# Side-chain replacements in a minibinder against a DUF559 protein

A proline on a target helix sat at the heart of this site, among alanines, an arginine-bearing strand and loops with accessible backbone. The target was a DUF559 domain-containing protein from Paenibacillus, and its partner was a helical minibinder of 84 residues. None of these binders was made or assayed, and all structures and outcomes were computed.

Target sequence: MSLFEKSYEVFLQQHYSSRKGERLRRLKEGHGHAEQLFIKHVWWKALGEFQYLHPEYEVKDFRDGTRYLDFAYIRQALKLAIEIDGYNTHSSQISRTQFSDQLIRQNHLVIDGWKILRFSYDDVKDRPRMCEQILLQFLGKYFGEHREGQGQVGELSVVEREICRLALSAEKPVTPRVLCELFRFGVKKSRRILHQMLEKNLLVAAGEGKQRIKCYRLHPAVAAWIVS

Starting binder: MNQRELSEVISELFRALKRVKEEAEARISSPELREEAERLMKKRFRGFIAYAQDNKGSRGAVLRRREQTRANLAAILARHAARD

In the starting model, binder helix 1 ran across target P220 and R217 and the stretch from L168 to E171. Helix 2 covered target A223, A224 and V227. Each round was compared with the parent, meaning the best design up to that point.

## Round 1: F14Y

Taken alone, F14Y was predicted to tighten binding. On helix 1, both the old and new rings lay against target L168, S169 and V227. Tyrosine's hydroxyl may have suited this partly polar patch, although no new hydrogen bond appeared to explain the gain. F14Y was carried forward.

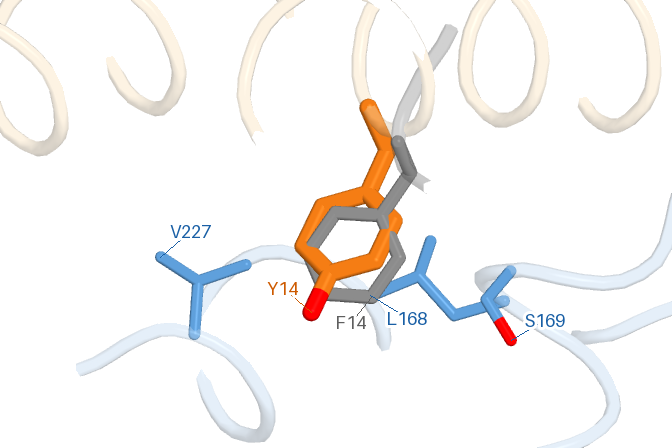
F14Y beside target L168, S169 and V227, with the old side chain gray, the new one orange and target residues blue. Here and below, any dashes link polar atoms that lie close in one sampled model; the text follows the consensus of the predictions, so the two can differ.

## Round 2: R15K

The R15K variant was modelled as associating far less readily than the parent. Binder R15, on helix 1, had rested on target S169 and E171 and hydrogen-bonded to the A170 backbone. The lysine variant could not be placed reliably and was dropped. Since the charge was conserved, arginine's reach and broad hydrogen-bonding group probably mattered.

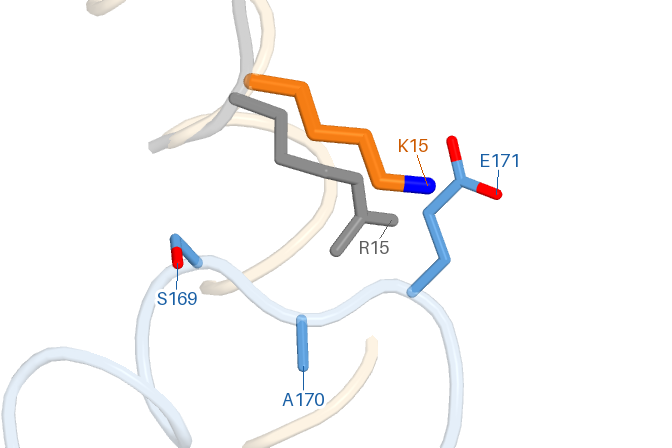
R15K laid onto the parent's pose, near target S169, A170 and E171.

## Round 3: K42R

With K42R, predicted binding deteriorated relative to the parent. Both side chains reached from helix 2 to target V227, so the contacts did not explain the loss. A bulkier charged group may have been a poorer neighbor for that nonpolar valine. The parent stayed.

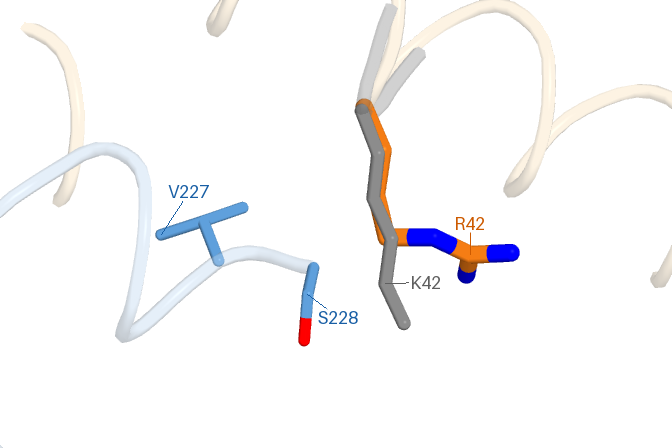
K42R beside target V227 and S228.

## Round 4: I49F

I49F was expected to leave the binder far less able to bind. On helix 2, I49 had fitted against target A223 and A224, whereas the variant found no dependable pose and was set aside. Alanines let a partner helix come close, which may have left too little room for a rigid ring.

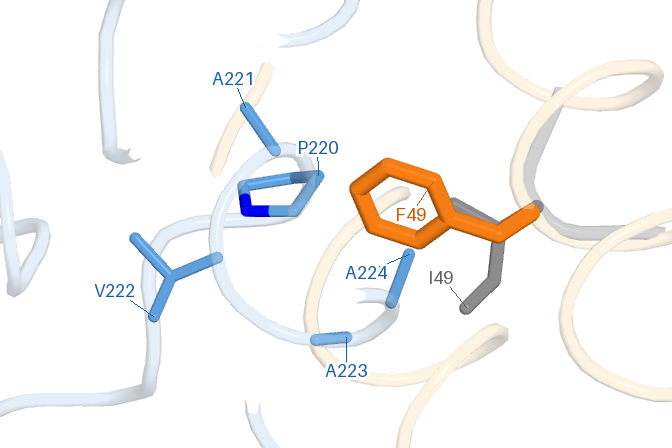
I49F laid onto the parent's pose, along target P220 to A224.

## Round 5: E8R, S11G and Q53E

For the binder carrying E8R, S11G and Q53E, computed association was about on par with the parent. On helix 1, position 8 still touched target R217 but lost its salt bridge, and glycine gave up serine's hydrogen bond to the target L168 backbone. Position 53, on helix 2, only grazed target P220 and A221 before and after.

Elsewhere, binder R4 gained a hydrogen bond to the target G207 backbone, and binder F45 met target L168 and A223. These gains may have offset the losses. None of the replacements was kept.

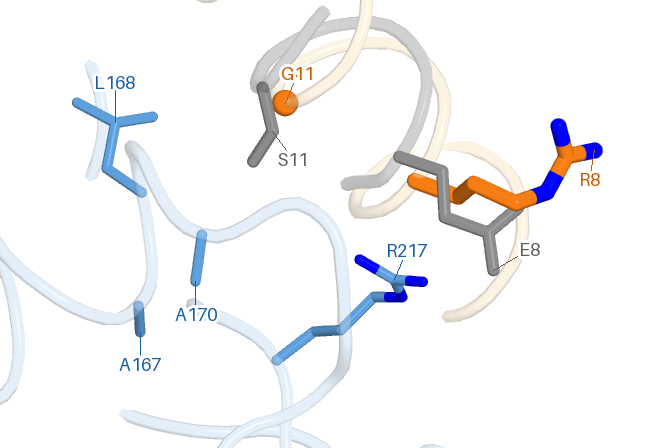
S11G and E8R beside target A167, L168, A170 and R217.

## Round 6: I10Q

On its own, I10Q was predicted to weaken binding greatly. Binder I10, on helix 1, had pressed against target P220, and no trustworthy complex emerged with glutamine. A proline ring offers nonpolar surface and no hydrogen-bond donor, so it probably could not repay the cost of burying an amide. Isoleucine stayed.

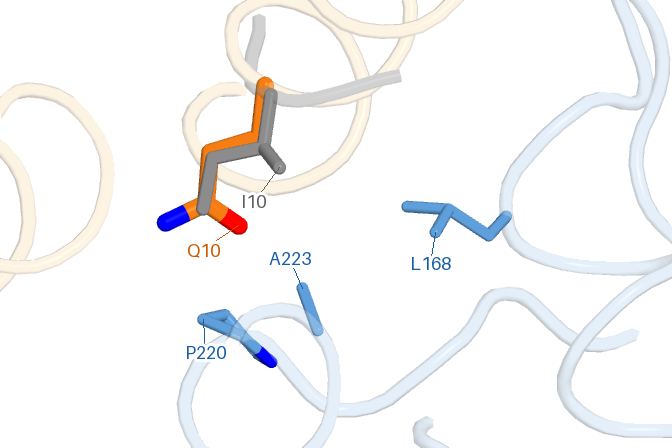
I10Q laid onto the parent's pose, near target L168, P220 and A223.

## Round 7: I49Y

The I49Y variant was modelled as associating far less readily than the parent. Isoleucine's fit against target A223 and A224 again gave way to an uncertain pose, and the variant was dropped. Both aromatic replacements had fared alike, pointing to ring size or shape more than to the hydroxyl.

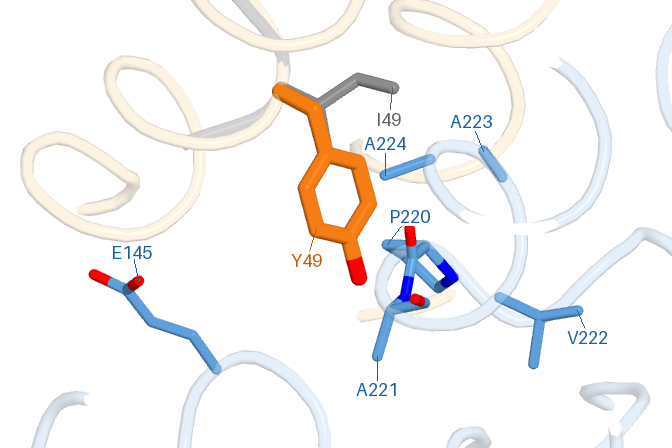
I49Y laid onto the parent's pose, near target E145 and P220 to A224.

## Round 8: R4E

With R4E, predicted binding remained about unchanged. Early in helix 1, R4 had leaned on target A206 and hydrogen-bonded to its backbone. Glutamate kept the packing and bonded to the target G207 backbone instead. The sign of the charge seemed to matter little, perhaps because backbone offers both donors and acceptors. The parent was retained.

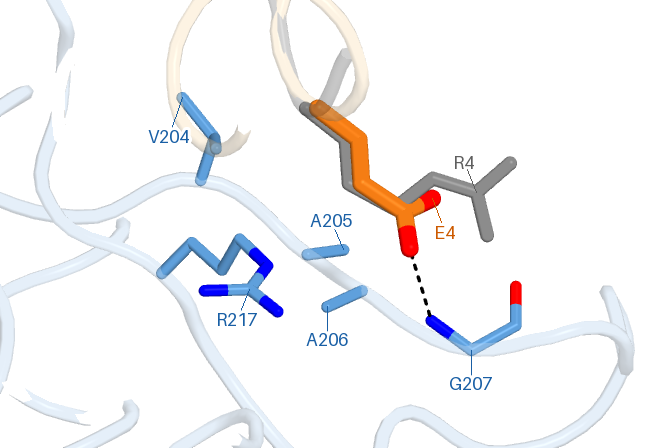
R4E near target V204 to G207 and R217, with the parent laid onto the new pose.

## Round 9: Q3Y

Q3Y was expected to leave the binder less able to bind. Binder Q3, on helix 1, had hydrogen-bonded to target H219 and touched P220. Tyrosine lay against both, but the hydrogen bond vanished and the binder shifted. Ring packing apparently did not make up for the polar contact, and glutamine stayed.

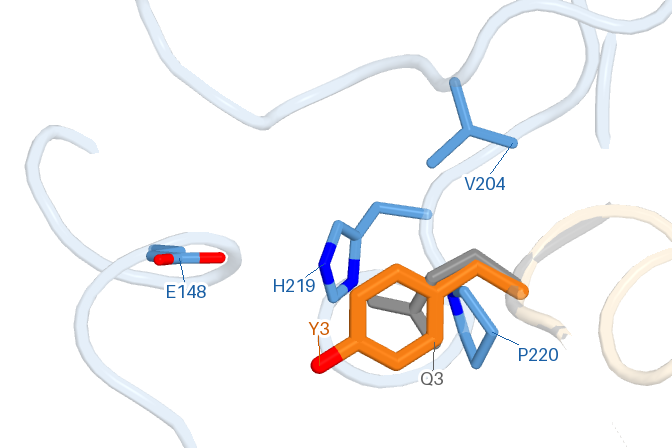
Q3Y near target E148, V204, H219 and P220, with the parent laid onto the new pose.

## Round 10: Q3S, R15N and K18T

For the binder carrying Q3S, R15N and K18T, computed association was strongly disfavored relative to the parent. Along helix 1, Q3 had bonded to target H219 and R15 to the target A170 backbone, while K18 had only brushed target S169. The variant had no reliable pose and was dropped. Its shorter side chains may have fallen short of their partners, but no single replacement could be blamed.

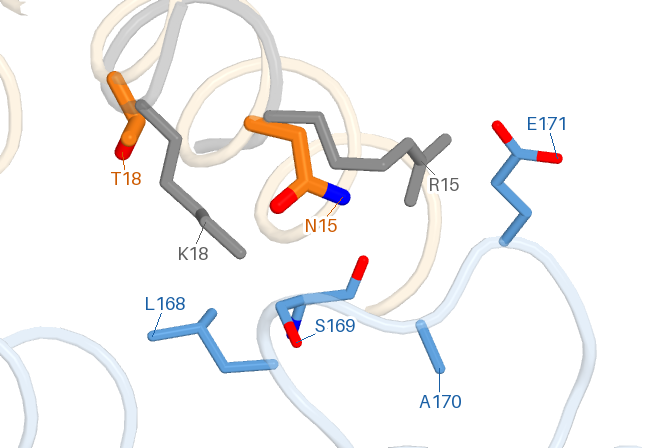
R15N and K18T laid onto the parent's pose, along target L168 to E171.

## Round 11: Y14E, R15K and F45D

Taken together, Y14E, R15K and F45D were predicted to make binding far weaker. Binder Y14 had covered target L168, S169 and V227, and F45 on helix 2 had also met V227. The variant could not be placed with confidence and was discarded. Carboxylates would be poor substitutes for rings on this largely nonpolar patch, but R15K alone had already caused a large loss, so their share was unknown.

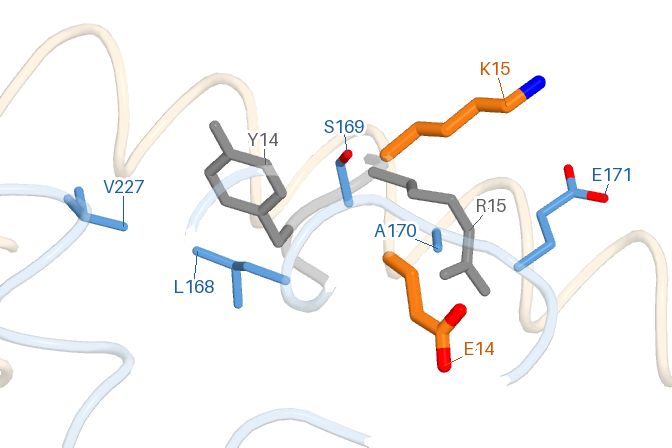
Y14E and R15K laid onto the parent's pose, near target L168 to E171 and V227.

## Round 12: E8R

The E8R variant was modelled as associating less readily than the parent. Arginine still lay against target R217, but a salt bridge had become a pairing of like charges, the likely source of the loss. This suggested that the accompanying changes in round 5 had masked a cost. Glutamate stayed.

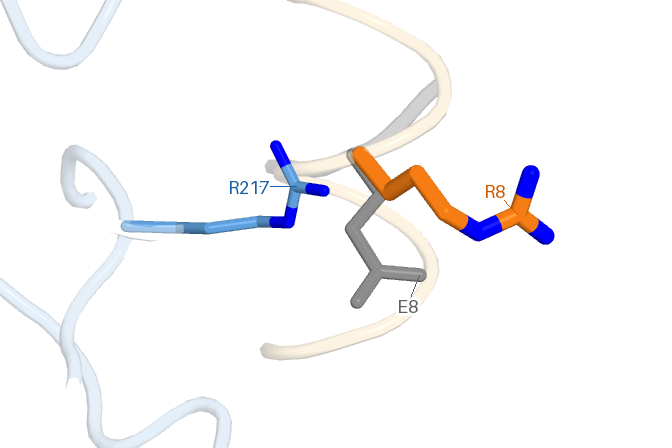
E8R beside target R217, with the parent laid onto the new pose.

## Round 13: K42V

With K42V, predicted binding improved relative to the parent. Valine kept the contact with target V227. New hydrogen bonds also formed to the target backbone, from binder K21 to S228 and from binder R46 to A224 and V227. Read alongside K42R, this suggested that a compact nonpolar side chain let the target's tail settle against the binder. K42V joined F14Y in the parent.

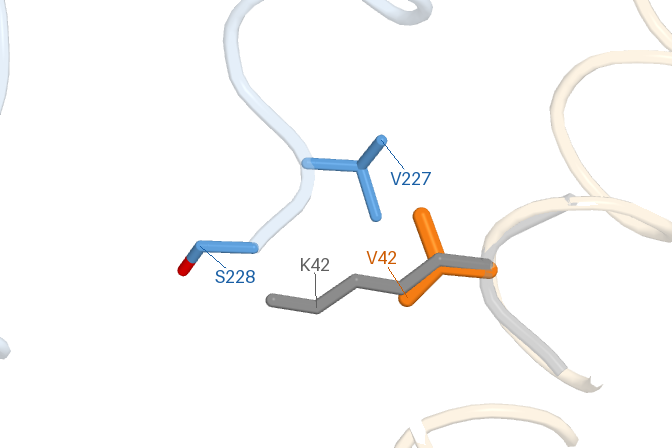
K42V beside target V227 and S228, with the previous parent laid onto the new pose.

## Round 14: R4V

R4V was expected to leave the binder far less able to bind. Binder R4 had packed against target A206 and bonded to its backbone, while the variant's placement was uncertain. Unlike arginine or glutamate, valine has no side-chain group for such a bond, which may have mattered in this parent. The variant was set aside.

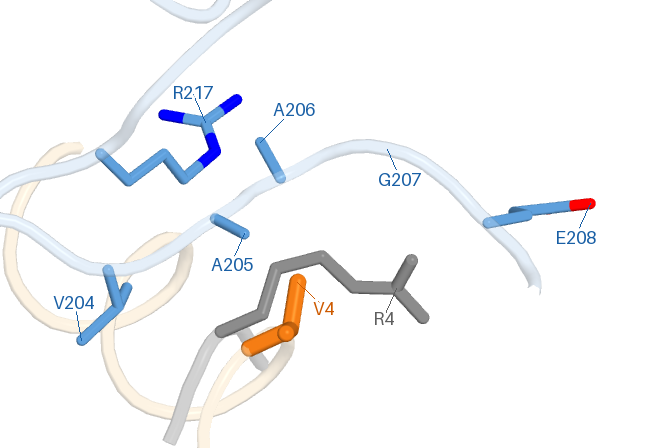
R4V laid onto the parent's pose, near target V204 to E208 and R217.

## Round 15: S11A

For the binder carrying S11A, computed association was strongly disfavored relative to the parent. Alanine removed the hydroxyl that had bonded to the target L168 backbone, and no dependable pose remained. Yet glycine had been tolerated amid the other changes of round 5, so the lost bond may not have been the whole explanation. Serine stayed.

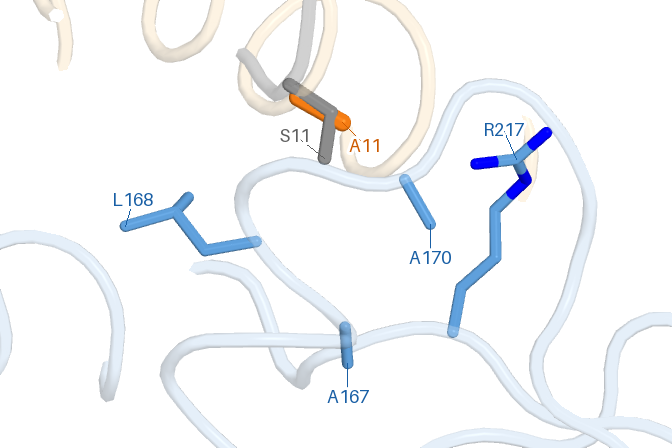
S11A laid onto the parent's pose, near target A167, L168, A170 and R217.

## Round 16: R4V, E38R and R79E

Taken together, R4V, E38R and R79E were predicted to make binding far tighter. Binder V4 rested on target A206 without the former hydrogen bond. Position 38, on helix 2, went from no lasting target contact to skimming target S228, and position 79, on helix 3, had no steady contact in either form.

These contacts did not explain the gain. Because R4V alone had fared far worse in the same parent, one or both of its companions evidently changed the result, perhaps through the binder's charge distribution or helix stability. All three were kept.

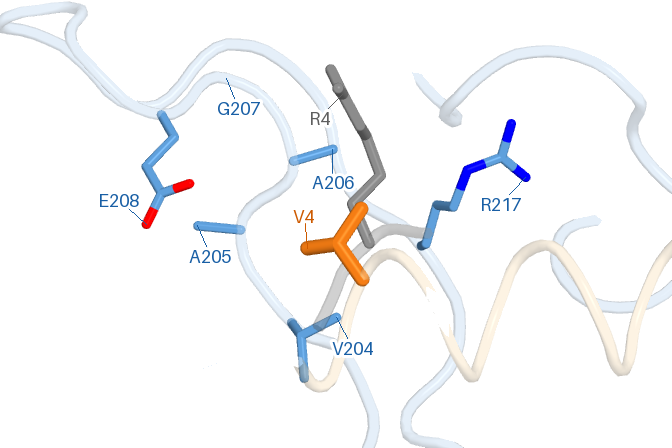
R4V beside target V204 to E208 and R217.

## The resulting design

The round 16 variant ranked highest overall. It carried R4V, F14Y, E38R, K42V and R79E, had a confidently modelled interface, and was predicted to bind far better than the start.

Final binder: MNQVELSEVISELYRALKRVKEEAEARISSPELREEARRLMVKRFRGFIAYAQDNKGSRGAVLRRREQTRANLAAILAEHAARD

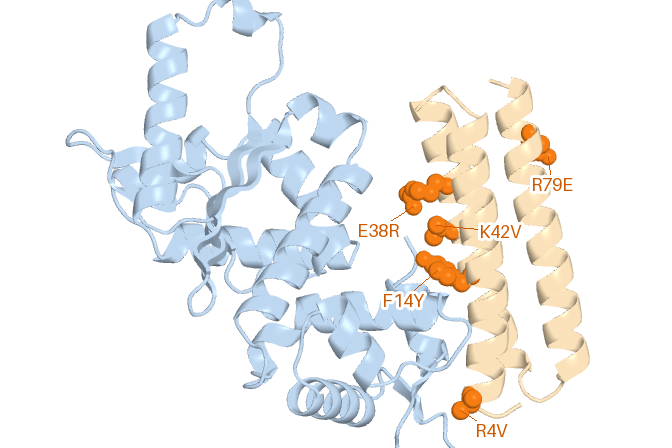
The whole final complex, with the target pale blue, the binder pale orange and side chains that differ from the start as orange spheres.

## What the predictions favored

The predictions favored closely fitting side chains on the target's nonpolar surface: binder I10 on target P220, I49 on A223 and A224, and a compact V42 on V227. At binder position 14, tyrosine was preferred to phenylalanine against target L168, S169 and V227.

Around that core, they favored specific polar pairings: binder Q3 with target H219, E8 with R217, S11 with the L168 backbone and R15 with the A170 backbone. Binder K21 and R46 also bonded to backbone near the target's end, though neither was varied.

They argued against aromatic rings at binder positions 3 and 49, an amide at 10, alanine at 11, lysine at 15, long cationic side chains at 42 and a lone charge reversal at 8. Position 4 accepted either arginine or glutamate, but valine there was favored only in the company of E38R and R79E, so those replacements were best treated as a set.